Target, a HAD superfamily hydrolase from Methanocella: MLVFYGQGAYNKFMAQRTRAVIVDIDNTTLSCDQRRAALCAEVAGRPVLEDDVRQDLYCARLLTSAQQASYFDAFLSTRLMFMDQPYPCAAETLEAVRSSGARIIFLSGRFLRPVDKSKATLQFMRQYGIFKEGDIAIFKPSMDVFDFDFKAAEIESLKKEYEILWAIDDTPRSLRIFKQEGIYSIAITTSYPPARFDFADLIVDGWDEVLARIQRGELIV

Starting binder, an 85-residue minibinder: MSELKKAISKVLSEKYPELFKAYFPFIDFLLDNELDEIIEVLKEDLKTARPDLEEAGYPESEIKDIIAFASDLLKLVEKEKEKEK

Structure prediction before any mutation:
């Protein structure tokens, strides 16, 4: 039954969606380079440097076909997860977002299952001030779902509840989905070169530039 | 790309259920990249696959299945690349 109809209802709906930002985890807020290098080295039986795993298609270039399956089985477990490191200025930037009243939504291709991995991920993020009370973390539900299908479906749902101010991600295919959904897209070049992100609204080398733009009033929060 | 993902899931999971499970994370990783790069990688893997798998001690039946799996994956990616023209 339509009991009330008018300008007030319109303003209420438009003004009342919580402002939010969408943030990726792997190679966006937490560097996995040390863990990737260590696991590649273990599987290949030879030294592997962090610079080696920062190259496009590193697992295909560094590992044989048999080793690639073993590598991903280990990488998707909790093995050596303690080696992941926060990116500089990530915690400070996210705190600036929280201080503005915007919600932080972590949208990650890390698996919800096994439960230990998602729990360990949140534990590390809390330890470094990346994840805090009031934040939301959305993990991929199973191993048989492609990352960008998962992210596309979640964006559609999140836009119904939140005014998404921007999204930040290190993966061109994932970030292009945000752009196609009309979300201001920030590329962080931790995994791919800037040329892969010519569609992005902003390209940064690190969180220090995101923070600086927020502080200068050049990025909405 | 939506069609490629569906074809990969349908064709490879039905034909090679255990290999698809084992290699799904690698496929998911590959699909973050350009189709030309994916094709290059799969072709290079196929060139060295048999000697690498023999050295690792795989039985002939498993080597044949892994090579067939990689070949079918490459065909699906190549078909998708043709559509983008």

The site spans the target's helices and loops from D56 to L76, a stretch from K140 to D149, and T171, R173, Y192 and R196. All structures and outcomes here are computed, and none is confirmed by experiment. Substitutions are made in the binder, and each mutant is compared with the parent sequence, the best design up to that point.

## Mutant 1

Problem: How does K5→Y, in helix 1, compare with the starting binder?

Solution: It ranks higher and becomes the parent sequence. The starting binder cannot be placed reliably on the target, whereas Y5 now rests against target F146 and F148 and hydrogen-bonds to target R173. Tyrosine plausibly suits this spot by offering a ring to the phenylalanines and a polar group to the arginine.

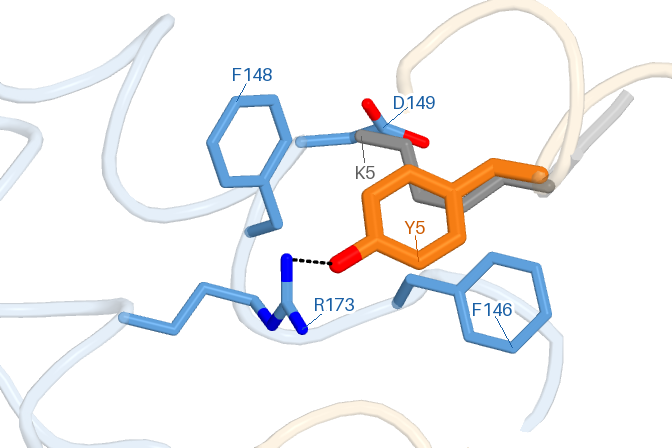
K5→Y with target F146, F148, D149 and R173, showing the old side chain in gray, the new one in orange and target residues in blue. These views use one predicted model apiece and draw its polar contacts as dashes; the text follows the consensus of the predictions, so the two can differ.

## Mutant 2

Problem: What follows from A22→K in helix 2 with D45→Q and L53→F in helix 3?

Solution: The set is predicted to be beneficial, and all three are carried forward. D45 only grazes target S65 and Q68, but the longer Q45 hydrogen-bonds to Q68. L53 brushes target A66, while F53 lies against both S65 and A66. K22 gives up alanine's faint contact with target A69, and binder F29 leaves target L57. Better reach from helix 3 may explain the gain, though no substitution is isolated.

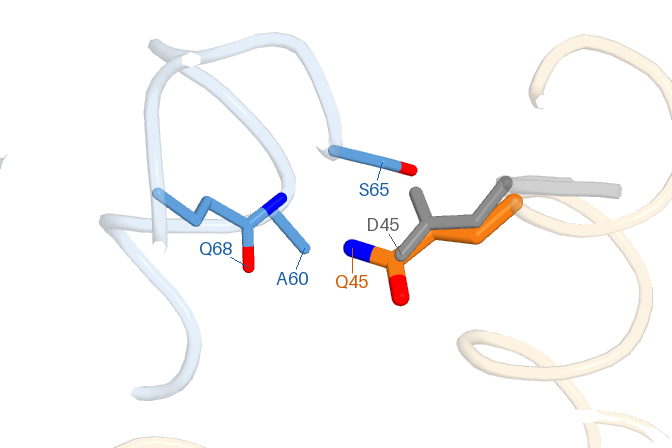
D45→Q with target A60, S65 and Q68.

## Mutant 3

Problem: Does Y58→F, in a binder loop, change the ranking?

Solution: It is predicted to be neutral and is not kept. Either ring only skims target A66, so the hydroxyl seems to matter little. Binder F29 regains target L57 without evident benefit.

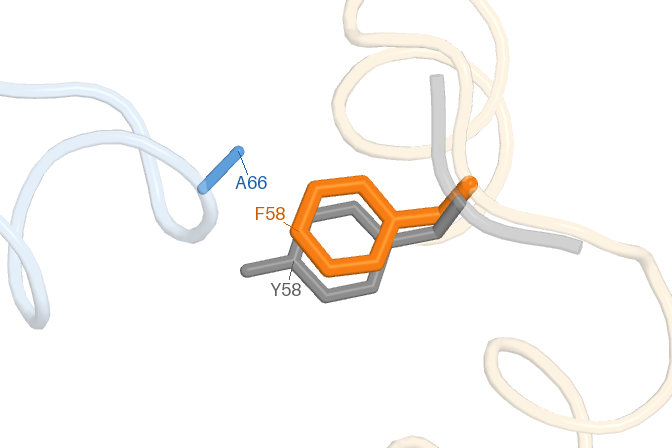
Binder Y58→F with target A66.

## Mutant 4

Problem: How does Y5→K fare alongside P25→A and F29→S in helix 2?

Solution: The mutant ranks far lower and is discarded. In the parent sequence, Y5 meets target F146 and F148, P25 meets target F72 and L76, and F29 meets target Y58, C59 and F72. The mutant has no dependable binding pose. Undoing the first substitution is a likely cause, but two other nonpolar side chains shrink at the same time.

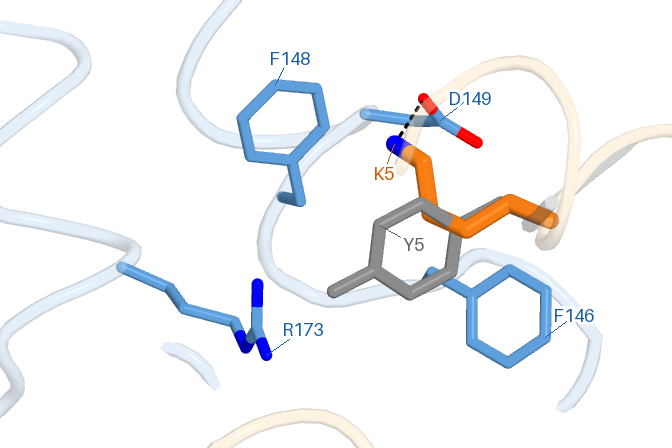
Y5→K with target F146, F148, D149 and R173.

## Mutant 5

Problem: What is the effect of N33→A, in the loop after helix 2?

Solution: The ranking holds about level, and the parent sequence stays. Both residues touch target L57, so the amide appears dispensable. A33 adds a backbone hydrogen bond to target R173, while binder P25 reaches target M143 and F29 reaches target L57. Extra contacts evidently do not guarantee a gain.

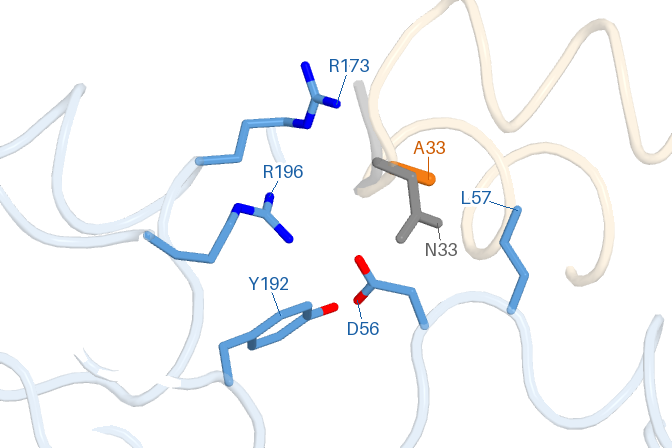
N33→A with target D56, L57, R173, Y192 and R196.

## Mutant 6

Problem: Where do F20→L in helix 2 and F53→E in helix 3 place the design?

Solution: It ranks about the same, and neither substitution is retained. L20 loses a marginal contact with target F146. E53 trades the ring's packing against target S65 and A66 for a hydrogen bond to S65, suggesting that this position also accepts polar chemistry. Binder F26 and F29 pick up target C59 and L57, respectively.

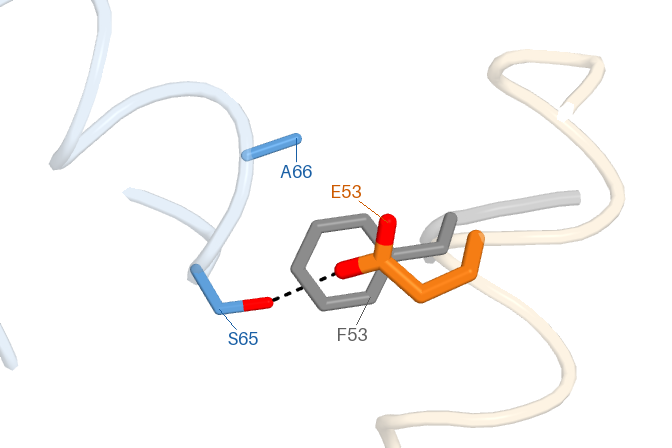
F53→E with target S65 and A66.

## Mutant 7

Problem: What does P25→A do by itself?

Solution: Its predicted effect is neutral, so the parent sequence stands. Proline contacts target F72 and L76, whereas alanine keeps only F72, and binder K22 settles against target A69. A small nonpolar residue seems sufficient here, so this substitution alone is unlikely to explain mutant 4.

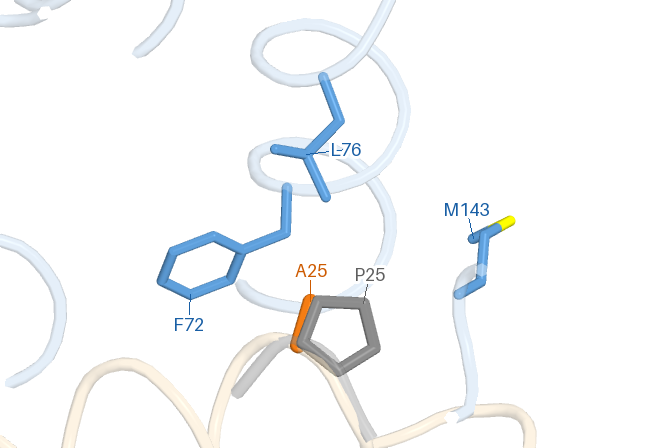
P25→A with target F72, L76 and M143.

## Mutant 8

Problem: What happens when S2→R, in helix 1, joins P25→A and N33→A?

Solution: The combination ranks higher and becomes the parent sequence. R2, like serine, only brushes target F148. A25 preserves proline's contacts with target F72 and L76, and A33 keeps target L57 while again bonding through its backbone to target R173. Binder F20 also packs against target F146. Each alanine is neutral alone, so the gain may come from R2 or from the combination; the contacts do not settle which.

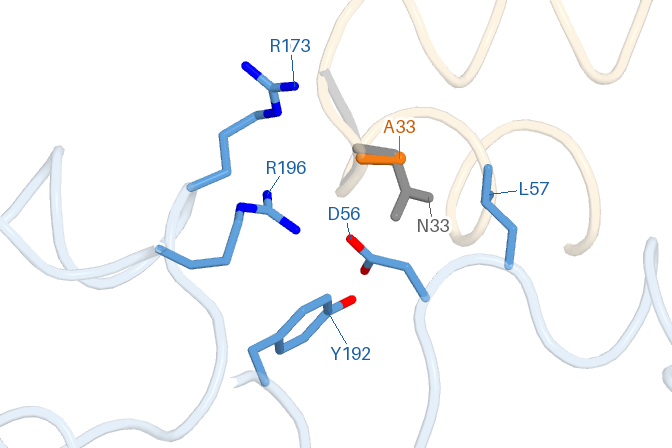
N33→A with target D56, L57, R173, Y192 and R196.

## Mutant 9

Problem: How do M1→F at the N-terminus, I27→K in helix 2 and F53→Y in helix 3 fare together?

Solution: They are predicted to be strongly deleterious and are dropped. In the parent sequence, M1 lies against target R173, I27 against target F146, and F53 against target S65 and A66. The mutant's placement becomes uncertain altogether. Putting a charge where isoleucine meets an aromatic ring is a plausible cause, though it is not tested separately.

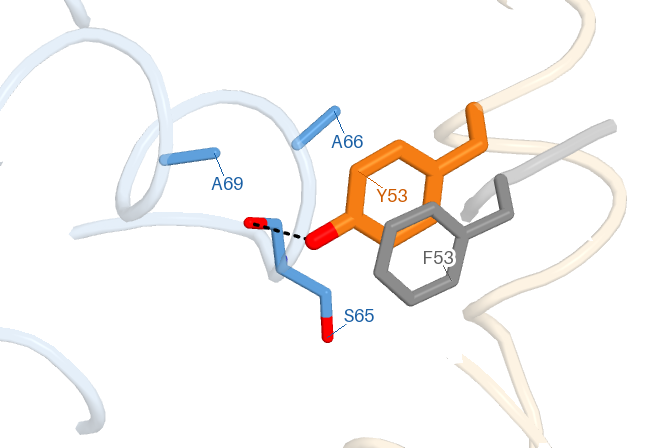
F53→Y with target S65, A66 and A69.

## Mutant 10

Problem: What comes of A25→R, D28→M and F29→M, all in helix 2?

Solution: This mutant ranks far lower and is set aside. D28 forms a salt bridge with target K140 and a hydrogen bond to the backbone of target D147, despite sitting near that residue's like charge. M28 keeps the packing against target F146 and D147 but makes neither bond. R25 retains target F72 and L76, bringing a charge to a nonpolar patch, and M29 contacts target Y58 and C59 as well as F72. Binder M1, D32 and E34 lose packing against target R173, T171 and R196, respectively. The missing bonds may matter, but all three substitutions remain suspects.

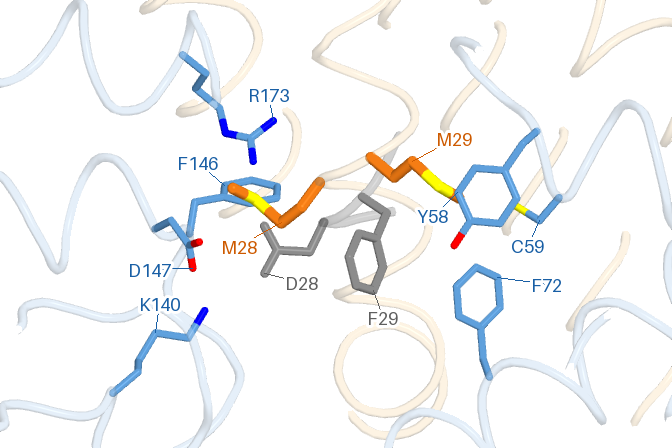
D28→M and F29→M with target Y58, C59, F72, K140, F146, D147 and R173.

## Mutant 11

Problem: How does A56→R, in helix 3, affect the design?

Solution: The ranking is essentially unchanged, and A56 stays. Alanine hardly reaches target A66, while arginine lies against both A66 and Q67. Binder D52 gains hydrogen bonds to target T64 and the A66 backbone, and K22 meets target A69, but V41 loses target L57. These shifts may offset one another.

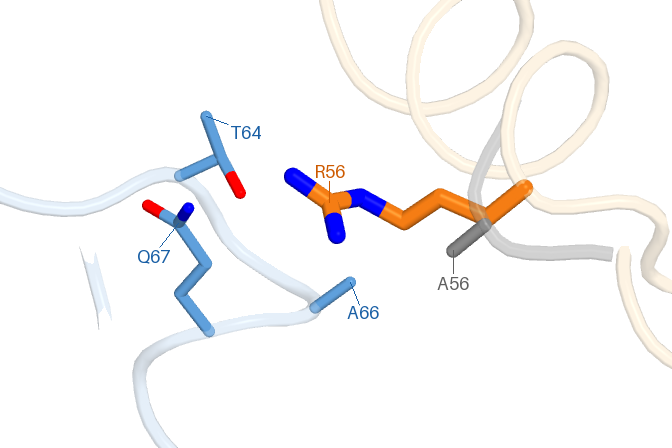
A56→R with target T64, A66 and Q67.

## Mutant 12

Problem: What results from D28→M and F29→S with E37→A in helix 3?

Solution: The set is predicted to be deleterious and is not adopted. M28 again lacks the bonds to target K140 and D147. S29 still touches target F72 but offers much less nonpolar surface, and binder D32 loses target T171. A37 removes a negative charge near target D56 and grazes target L57; any relief this brings is apparently outweighed.

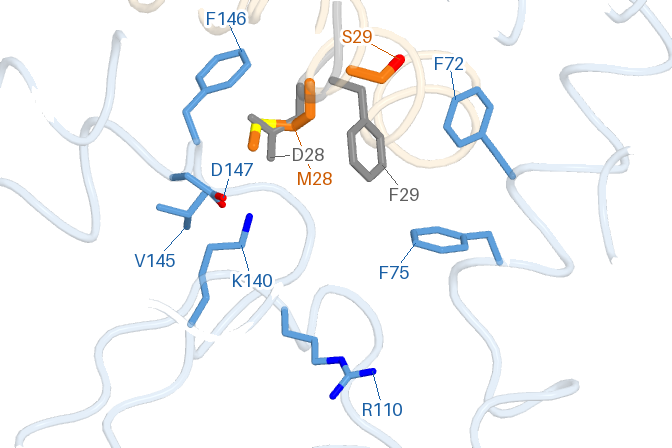
D28→M and F29→S with target F72, F75, R110, K140, V145, F146 and D147.

## Mutant 13

Problem: How does the pair Y5→I and I27→Y compare with the parent sequence?

Solution: It ranks lower, so both are rejected. I5 keeps target F146 and F148 but lacks tyrosine's contact with target R173, while Y27 meets F146 as isoleucine does. Binder S9, L12 and F20 gain target D149, F146 and D144, respectively, while F24, D32 and V41 lose target D144, T171 and L57. The reshuffling suggests that moving the ring from position 5 to 27 disturbs the fit.

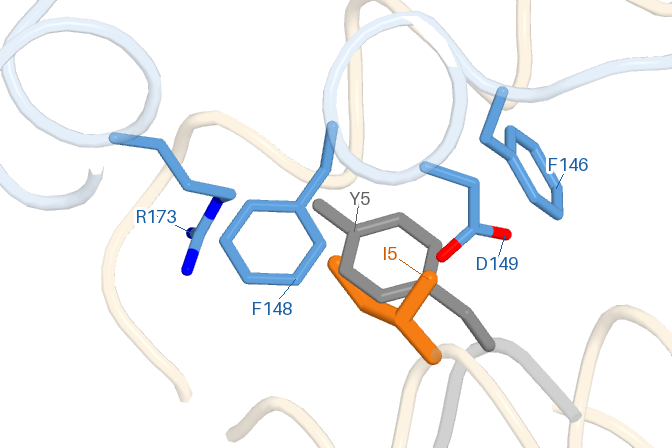
Y5→I with target F146, F148, D149 and R173.

## Mutant 14

Problem: What is the outcome of V11→Y and E14→K, in helix 1, with F29→S?

Solution: A deleterious effect is predicted, and the parent sequence remains. Positions 11 and 14 make no lasting target contact before or after. Position 29 still meets target F72, but without a ring. That makes F29→S the likeliest cause, although the other two could affect the binder's fold.

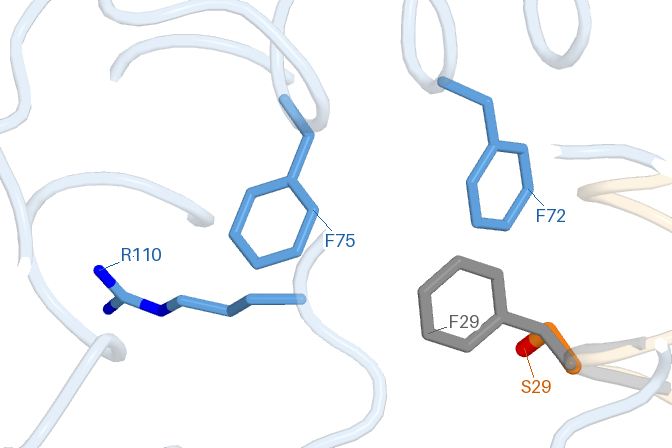
F29→S with target F72, F75 and R110.

## Mutant 15

Problem: How do I8→L in helix 1 and L31→F and D32→E in helix 2 perform?

Solution: Together they rank lower and go no further. L8 preserves isoleucine's contact with target F146, and E32 preserves both packing against target T171 and a backbone hydrogen bond to target R196. F31 keeps its backbone bond to target R173 but loses leucine's contact with F146, and binder M1 leaves R173. The bulkier ring may fit poorly, though it is not tested alone.

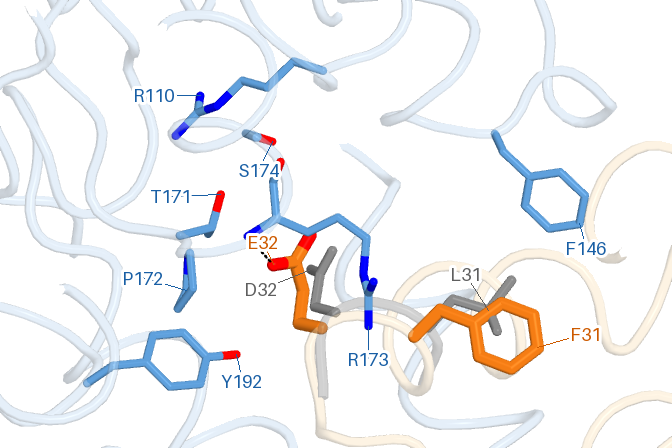
D32→E and L31→F with target R110, F146, T171, P172, R173, S174 and Y192.

## Mutant 16

Problem: What do E34→D, in the loop after helix 2, and I66→T, in helix 4, bring?

Solution: The pair is predicted to be beneficial, and both are kept. The shorter D34 retains glutamate's salt bridge to target R196 without its packing. Position 66 stays clear of the target. Binder K22 gains target A69, and Q45 exchanges its hydrogen bond to target Q68 for packing against S65. The contacts do not clearly explain the gain.

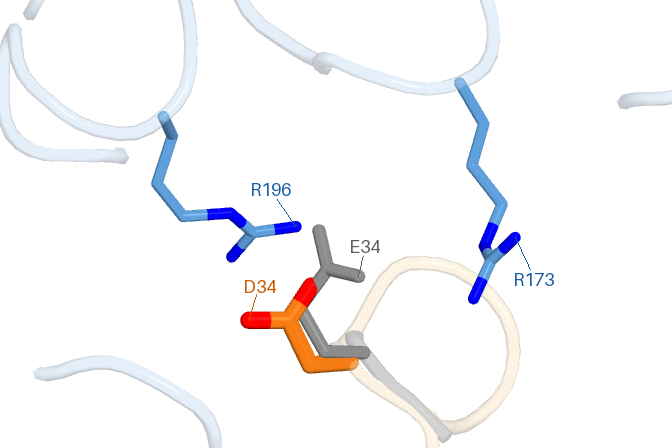
E34→D with target R173 and R196.

## The resulting design

Mutant 16 is the best overall, ranking far higher than the start, with a confidently predicted interface. It carries S2→R, K5→Y, A22→K, P25→A, N33→A, E34→D, D45→Q, L53→F and I66→T.

Final binder: MRELYKAISKVLSEKYPELFKKYFAFIDFLLDADLDEIIEVLKEQLKTARPDFEEAGYPESEIKDTIAFASDLLKLVEKEKEKEK

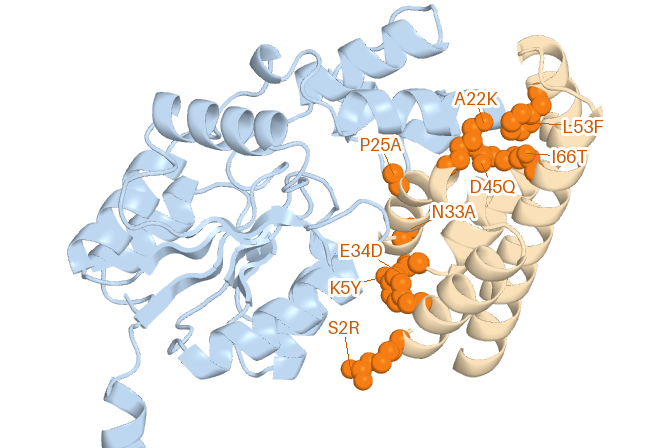
The whole final complex, with the target in pale blue, the binder in pale orange and side chains that differ from the start as orange spheres.

## What the target wants

The predictions favor a binder that covers two nonpolar patches, chiefly with helix 2. Target F146 is met by binder Y5, F24, I27 and L31, with Y5 also reaching F148. Tyrosine at position 5 is the only substitution that ranks higher on its own. Target F72 is met by a small residue at binder position 25 and by the rings of F26 and F29.

Around these patches, the models favor acids at binder positions 28 and 34, paired with target K140 and R196. Backbone hydrogen bonds link binder L31 and A33 to target R173, and D32 to R196. Helix 3 adds Q45 and F53 against target S65 and A66, though binder positions 53, 56 and 58 each tolerate some variation.

The predictions argue against replacing binder Y5, removing the charge of D28 or the ring of F29, putting lysine or tyrosine at position 27, and enlarging L31. Most of these warnings come from combined substitutions, so they mark risks without establishing individual causes.